# Designing a minibinder against tRNA dimethylallyltransferase

The target is a tRNA dimethylallyltransferase from Oscillospiraceae, an enzyme that attaches a dimethylallyl group to an adenosine in certain tRNAs.

Target sequence: MSDKIKIAAVVGPTAGGKTALAIELAKRLDGEIICCDSMQIYERMMIGSAAPTEEEKQGIPHHLFGFVPIEKNFSAADYVPLARQKIEEITARGKLPILCGGTGLYLESLLYQSDYSPSVDPEIREDLNKKDGDELYEMLKELDPESAVSIHKNNKKRVVRALEITIGTGRKKSEWDALTRVKEPLYDARVAVLSYRGRETLYDRINRRVDLMLEAGLLDEVKSIDFPEGSTAGEAIGYKELRGYLNGEATLEEASEDIKQATRRYAKRQITWFKREKNALLLYVEDYDSSEDIVNKVLNYLTS

The site is largely helical and rich in basic residues, including R265, R269 and R276. Beside them lie the aromatic Y266 and W273, along with A76, L105 and several loops.

The starting binder had 68 residues: MEDFEELFGSESVAEKFVEQFKDFLEEGGDEEEEKDFVEYLAYQLRIHNGDPDIDSEELLEFLKRRVR

Structure prediction before any mutation:
């Protein structure tokens, strides 16, 4: 517990003020920022992802922003080892790692992901698939009876997966599952959630931000990117809708309203997601007279 | 029943999604709101797995079975 690396995280809905808060905390605590956002990782997607500009960064080192090629379907499995490496590097310099973003599954995977993921010989799955489901289920009942209780005998895929893990690792799938249910955080993590009580205030911020993105050249940014078919990046809010406009499928005003609506819906779900963040300081922006009051609240939380 | 490891990468991630869907159902919503929320969850899972082809209707069917 006392030997864990200390980290901070600033999370919450899009347009919620996370970037400014994270930068101010980095200034006060001698920290560096690590991206925790599934859009801001991509190169060339700067305006629509609301990635901080060089001016907004105010000289604070920012890591894992704008580095993934547009064509790569970048996963949490790709993110976690890179983020952990940055945490180690920043800590080795005597600085505080500060995660900033809105992607809750990135944060969850970073804090809690088990290192006990089984690696299994593909030949084992091939051999098992040659057998019928009744034979496979009898094997499962013998080798991992706990899994056999929870898996329907007719679900051959699940039966094969459980057998493959059990045979290939020498440890029952039910025992692997028990290991992954342990919810011990890997870091001494202090998580600040920046949220809103009334959605009307957040929705006004979102609508304004979309207008500002268009004024800043979001349409030109979208034109400049050739998204390959099947790219995760190409499905991001803002980019999808403006391609629809460029393809003649909607007017610009229709696309703009669709972006606003999609962003508001996305932010609503982020609020719900982060409300359940364990051991977090939950901050409602409306409860504070100024941004300095919010900063002071989080500073006290991070240093106590 | 679908293989949790293939769809979610772990049972822990699957449980988190089931919790989110249960919370949505307790808030109450019509069929259109349900589709919108499940599309949000499918999008999160596509990001998590790096797989753009995850089907929101398949995810909805899985979630409905698990909350019964």
């Amino acid at each position: 517990m006392s030997d864990k690396i200390k980290i901070a995280a600033v999370v919450g809905p899009t347009a919620g003020g996370k970037t400014a808060l994270a930068i101010e905390l980095a200034k006060r605590l001698d920290g560096e920022i690590i991206c925790c956002d599934s859009m801001q990782i991509y190169e060339r997607m700067m305006i629509g992802s609301a990635a901080p500009t060089e001016e907004e960064k105010q000289g604070i080192p920012h890591h894992l922003f704008g580095f993934v090629p547009i064509e790569k379907n970048f996963s949490a499995a790709d993110y976690v080892p890179l983020a952990r490496q940055k945490i180690e590097e920043i800590t080795a310099r005597g600085k505080l790692p500060i995660l900033c973003g809105g992607t809750g599954l990135y944060l969850e995977s970073l804090l809690y992901q088990s290192d006990y993921s089984p690696s299994v010989d593909p030949e084992i799955r091939e051999d098992l698939n040659k057998k019928d489901g009744d034979e496979l289920y009898e094997m499962l009942k013998e080798l991992d009876p706990e899994s056999a209780v929870s898996i329907h005998k007719n679900n051959k895929k699940r039966v094969v997966r459980a057998l493959e893990i059990t045979i290939g690792t020498g440890r029952k799938k039910s025992e692997w599952d028990a290991l992954t249910r342990v919810k011990e955080p890997l870091y001494d993590a202090r998580v600040a959630v920046l949220s809103y009580r009334g959605r009307e205030t957040l929705y006004d911020r979102i609508n304004r931000r979309v207008d500002l993105m268009l004024e800043a050249g979001l349409l030109d940014e979208v034109k400049s990117i050739d998204f390959p078919e099947g790219s995760t990046a190409g499905e991001a809010i803002g980019y999808k809708e403006l391609r629809g406009y460029l393809n003649g499928e909607a007017t610009l005003e229709e696309a703009s309203e669709d972006i606003k609506q999609a962003t508001r819906r996305y932010a609503k779900r982020q609020i719900t997601w982060f409300k359940r963040e364990k051991n977090a300081l939950l901050l409602y922006v409306e409860d504070y007279d100024s941004s300095e009051d919010i900063v002071n609240k989080v500073l006290n939380y991070l240093t106590s | 029943m679908e293989d949790f490891e293939e769809l979610f990468g772990s049972e822990s991630v699957a449980e988190k999604f089931v919790e989110q869907f249960k919370d949505f159902l307790e808030e109450g919503g019509d069929e259109e709101e349900e589709k919108d929320f499940v599309e949000y969850l499918a999008y999160q899972l596509r990001i998590h797995n790096g797989d753009p082809d995850i089907d929101s209707e398949e995810l909805l069917e899985f979630l409905k079975r698990r909350v019964r």

All structures here were generated by a model, and the effects on binding were predicted from those structures rather than measured. Changes always refer to binder residues, and each variant was compared with the baseline, the best design up to that point.

## Variant 1: E2D+D3Q+D36E+Y40L

With E2D+D3Q+D36E+Y40L, predicted binding was essentially unchanged. Near the binder's N-terminus, D2 formed a salt bridge with target R158, while Q3 found no lasting partner. On helix 3, E36 preserved the bridge to target R265, and L40 lay against target R265 and R269, giving up the tyrosine's contact with Y266. The binder moved, and its Q44 lost a hydrogen bond to Y266. Gains and losses may have cancelled, and the baseline stayed.

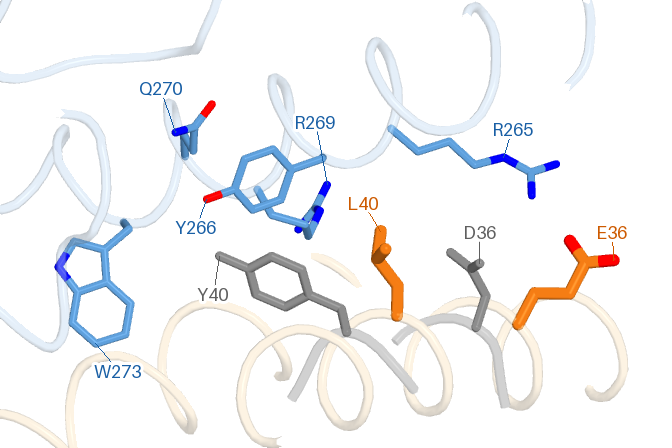
Y40L and D36E near target R265, Y266 and R269, with old side chains in gray, new ones in orange and target residues in blue. The close-ups each come from a single predicted structure, whose polar contacts are dashed; the description keeps to bonds found in a majority of the models.

## Variant 2: D3P

D3P made no appreciable difference to the score. The aspartate in this loop had only grazed target R158, and proline only grazed K157. Position 3 seemed to contribute little, and the change was not kept.

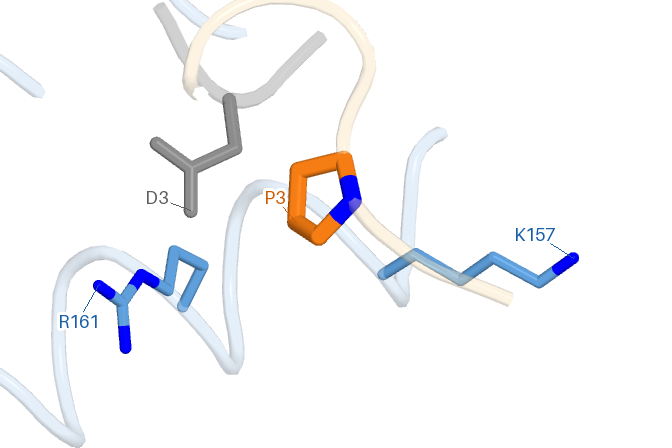
D3P near target K157 and R161, with the old binder laid onto the new pose.

## Variant 3: D3E+Y40I+Y43R+Q44N

The modelled interface was about as good with D3E+Y40I+Y43R+Q44N as without. E3 remained peripheral. As the binder repositioned, its R43 left target Y266 for a salt bridge with E241, though close to the positive K240. Binder I40 touched R265 in place of Y266 and R269, and the shorter N44 touched Y266 without hydrogen bonding to it. Helix 3 had traded partners for no net benefit, so the baseline stood.

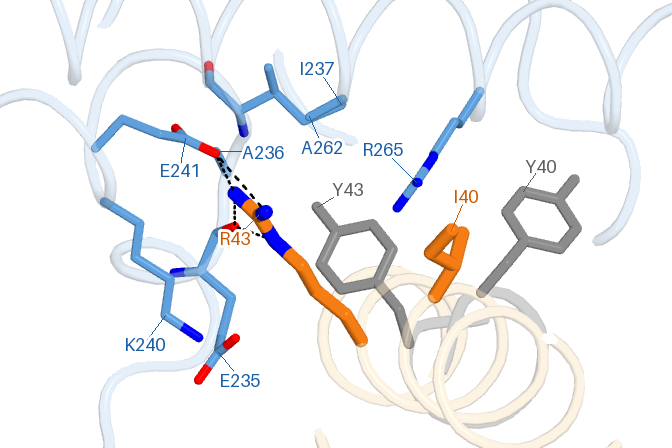
Y43R and Y40I with target E235, I237, K240, E241 and R265.

## Variant 4: G9K

G9K was predicted to stabilize the complex. Glycine, in the loop before helix 2, had made no persistent contact, whereas lysine rested against target Y116. Binder S10 also met Y116, and the backbone of binder S12 hydrogen bonded to target D115. Replacing a flexible glycine may have helped the whole loop settle. This variant became the baseline.

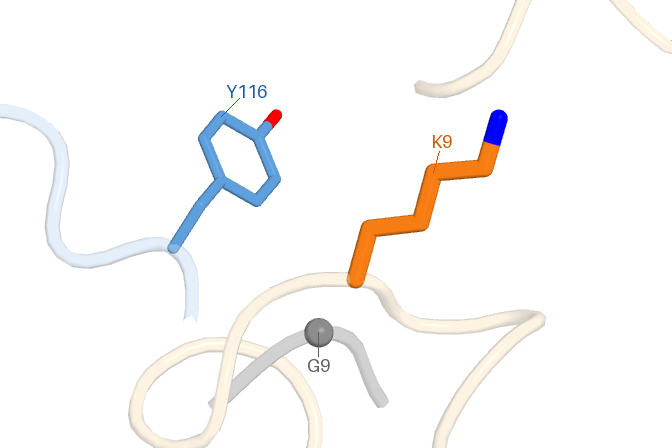
G9K beside target Y116.

## Variant 5: E5D+E33Q+Y40K+R66Y

Predicted binding was weaker with E5D+E33Q+Y40K+R66Y. On helix 1, D5 gained a salt bridge to target R158, while Q33 and Y66 had no stable partners. K40 replaced a ring lying against target Y266, R269 and Q270 with a positive charge beside R265. Repulsion there was a plausible cause, although the binder also moved and its loop lost contacts with target D115 and Y116. The changes were discarded.

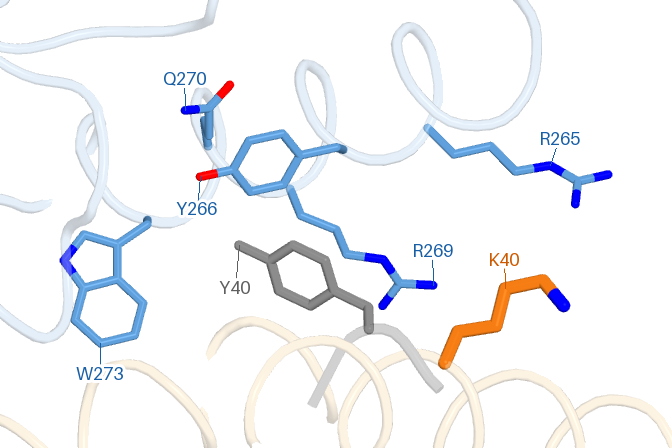
Y40K among target R265, Y266, R269 and Q270.

## Variant 6: S10L+F17L

The modelled interface deteriorated sharply with S10L+F17L. Binder S10 had hydrogen bonded to target D115, which a leucine side chain cannot do, and L10 met A77 instead. On helix 2, F17 had covered target L105 and W273, but the smaller L17 scarcely reached L105. Either loss could have been costly, and neither change was kept.

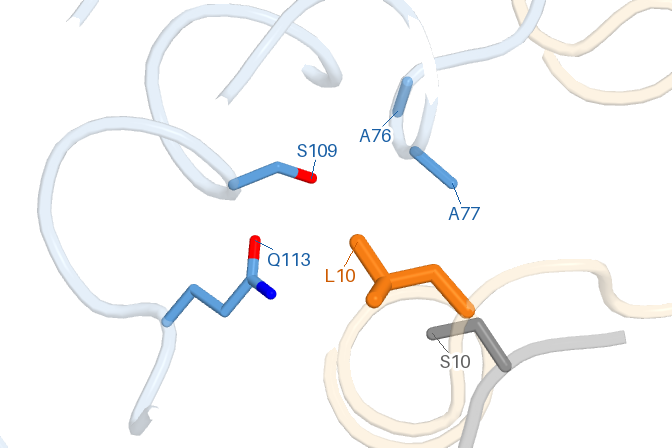
S10L near target A76 and A77, with the old binder laid onto the new pose.

## Variant 7: E5D+Q20Y

E5D+Q20Y was inferior by the score. Binder D5 again paired with target R158. On helix 2, Y20 retained the glutamine's hydrogen bond to the backbone of target W273 and added contact with R276. These local contacts did not explain the decline, but binder residues 9 and 10 lost their hold on target D115 and Y116. The baseline remained.

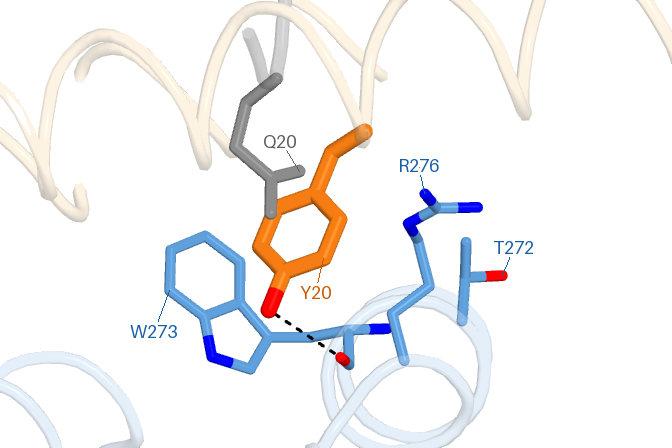
Q20Y with target T272, W273 and R276.

## Variant 8: K9L+S12N

K9L+S12N was expected to hurt binding. Binder L9 left target Y116, and N12, at the start of helix 2, lost the serine's hydrogen bonds to target D115, only brushing other residues. Binder S10 also let go. The loop's detachment probably accounted for the result, and the pair was dropped.

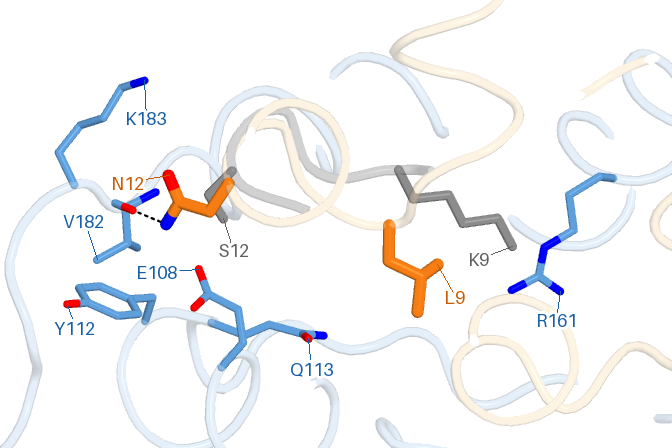
S12N and K9L near target E108, Y112, Q113 and K183, with the old binder laid onto the new pose.

## Variant 9: D3N+E11D+E19Q+D36R

D3N+E11D+E19Q+D36R was predicted to destabilize the complex severely. Binder N3 made only glancing contacts, and D11 gained a salt bridge to target R181. However, neutral Q19 lost the bridge to target R276, and R36 exchanged a bridge to R269 for a position near the positive R265. The binder shifted and lost loop contacts too. Removing acids that faced arginines was a likely cause, and the baseline was retained.

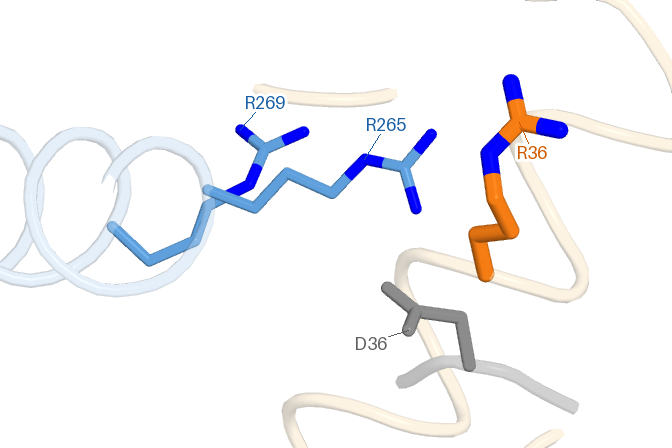
D36R beside target R265 and R269.

## Variant 10: K9E+G50I

Predicted binding was far weaker with K9E+G50I, and the pair was rejected. The model could not place this binder reliably, so no new contacts could be read. Previously, binder K9 had touched target Y116, and G50, in the loop after helix 3, had skimmed target N73, F74 and S75. Isoleucine might have crowded that turn, or glutamate might have been repelled by target D115.

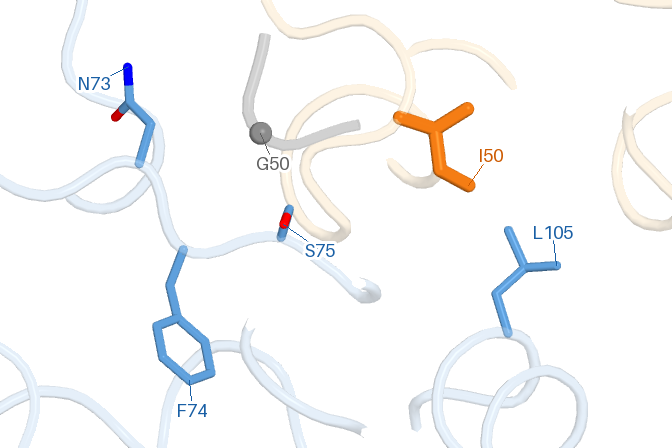
G50I near target N73, F74 and S75, with the variant laid onto the earlier design's pose.

## Variant 11: K16V

With K16V, the modelled interface deteriorated. Valine on helix 2 still touched target W273 and also met E108, yet the binder's preceding loop lost contacts with target D115 and Y116. Valine favors helices less than lysine and cannot complement nearby acids, either of which might have mattered. K16 stayed.

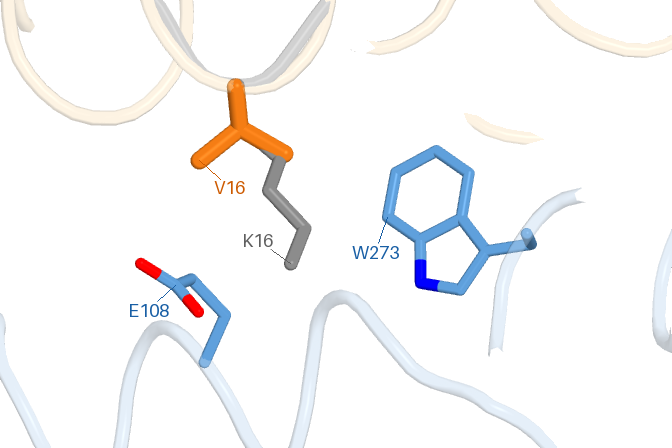
K16V with target E108 and W273, with the old binder laid onto the new pose.

## Variant 12: D36K

D36K was predicted to destabilize the complex and was not adopted. The binder lost its salt bridge to target R269 and placed a positive charge against R265. This single change supported the inference from variant 9 that a base at position 36 suits the arginine-rich surface poorly.

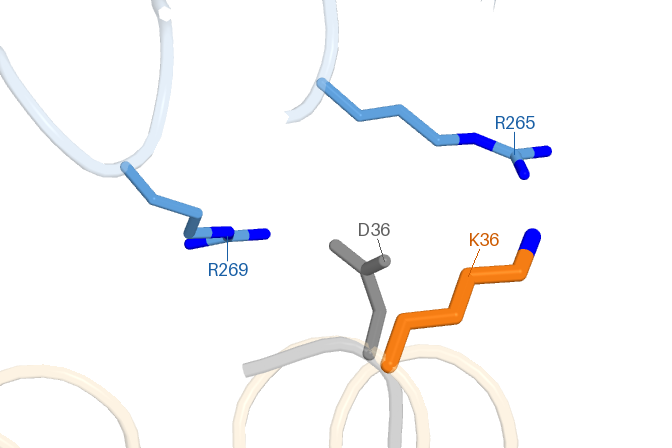
D36K beside target R265 and R269.

## Variant 13: F37T

Predicted binding was stronger with F37T. On helix 3, phenylalanine had leaned against target R269, whereas threonine hydrogen bonded to it. Binder E32 also gained a salt bridge with target R265. A small polar residue apparently suited this charged patch better. The design became the baseline despite losing the contact between binder K9 and target Y116, which was evidently dispensable.

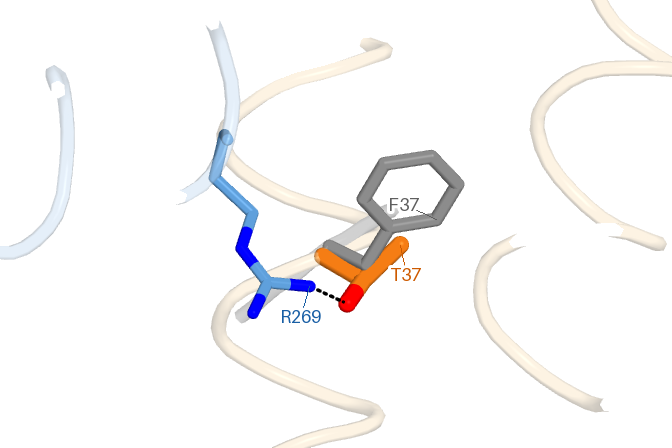
F37T beside target R269.

## Variant 14: E19D+H48Y

E19D+H48Y was superior by the score, and both changes were carried forward. Binder D19 preserved the salt bridge to target R276. At the end of helix 3, Y48 kept the histidine's backbone hydrogen bond with target A76 and its contacts with A76 and L105. Binder K16 regained contact with target E108. The larger ring may have fitted more closely, but the similar contacts offered no clear explanation.

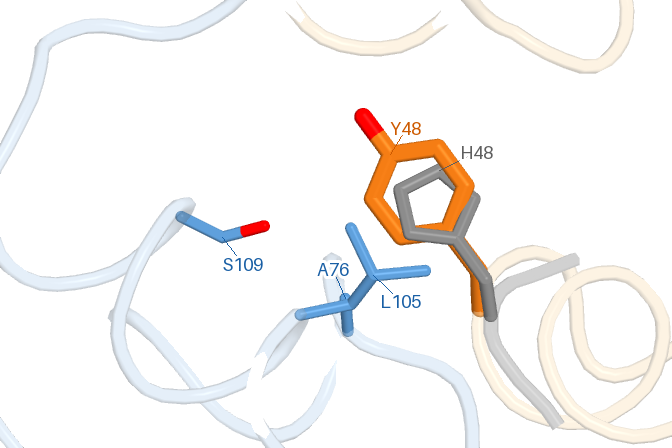
H48Y with target A76, L105 and S109.

## Variant 15: Q44E

Q44E was expected to hurt binding, so glutamine stayed. Glutamate kept the hydrogen bond to target Y266, although binder S10 and K16 lost contact with target D115 and E108, respectively. A charge may have been costlier to shield from water here than a neutral amide.

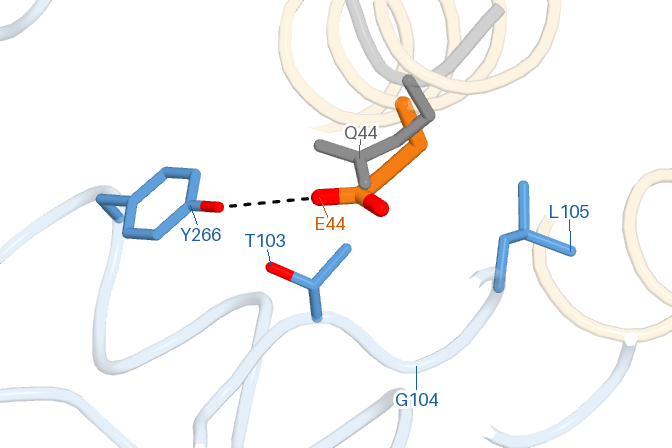
Q44E with target T103, G104, L105 and Y266.

## Variant 16: S12Y+F24H+D36E+Y40F

The modelled interface improved with S12Y+F24H+D36E+Y40F, and all four were kept. Binder Y12 hydrogen bonded to target E108 and reached K183, while H24, like F24, stayed off the interface. The longer E36 formed salt bridges with target R265 and R269, and F40 retained the tyrosine's contacts with Y266, R269, Q270 and W273. No change could be credited alone, particularly as D36E had also appeared in the neutral variant 1.

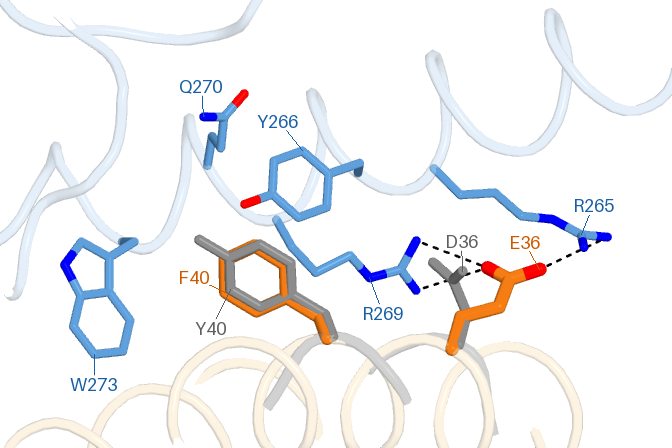
Y40F and D36E among target R265, Y266, R269, Q270 and W273.

## The resulting design

Variant 16 was the best overall, with a confidently modelled interface and much stronger predicted binding than the start. It carried G9K+S12Y+E19D+F24H+D36E+F37T+Y40F+H48Y.

Final sequence: MEDFEELFKSEYVAEKFVDQFKDHLEEGGDEEEEKETVEFLAYQLRIYNGDPDIDSEELLEFLKRRVR

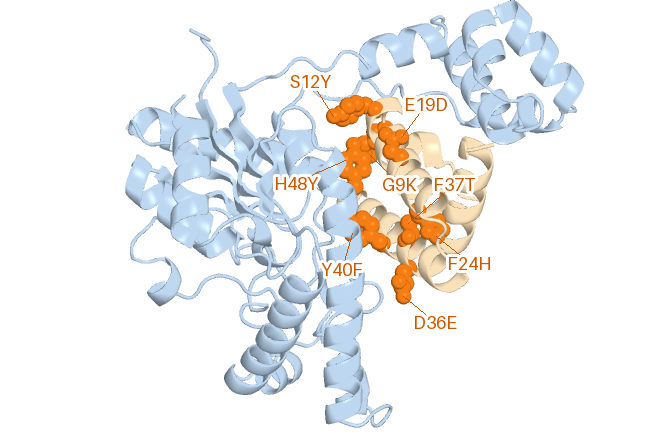
The whole final complex, with the target in pale blue, the binder in pale orange and side chains that differ from the start as orange spheres.

## What this target wants from a binder

The predictions favored acids facing the target's basic helix: binder positions 32, 33 and 36 toward R265, K268 and R269, and 19 and 23 toward R276. At binder position 37, a small hydrogen-bonding side chain was preferred to phenylalanine.

The favored design placed aromatic rings at binder positions 17, 40, 43 and 48, against target A76, L105, Y266 and W273, although most evidence for these came from combined changes. It kept neutral glutamines at 20 and 44 for hydrogen bonds, lysine at 16, and a tyrosine at 12 that reached target E108.

The clearest changes to avoid were a positive charge at binder position 36, an acid at 44 and valine at 16. Grouped changes also cautioned against lysine at 40, a smaller residue at 17, bulk at 50 and disturbing the loop around 9 and 10.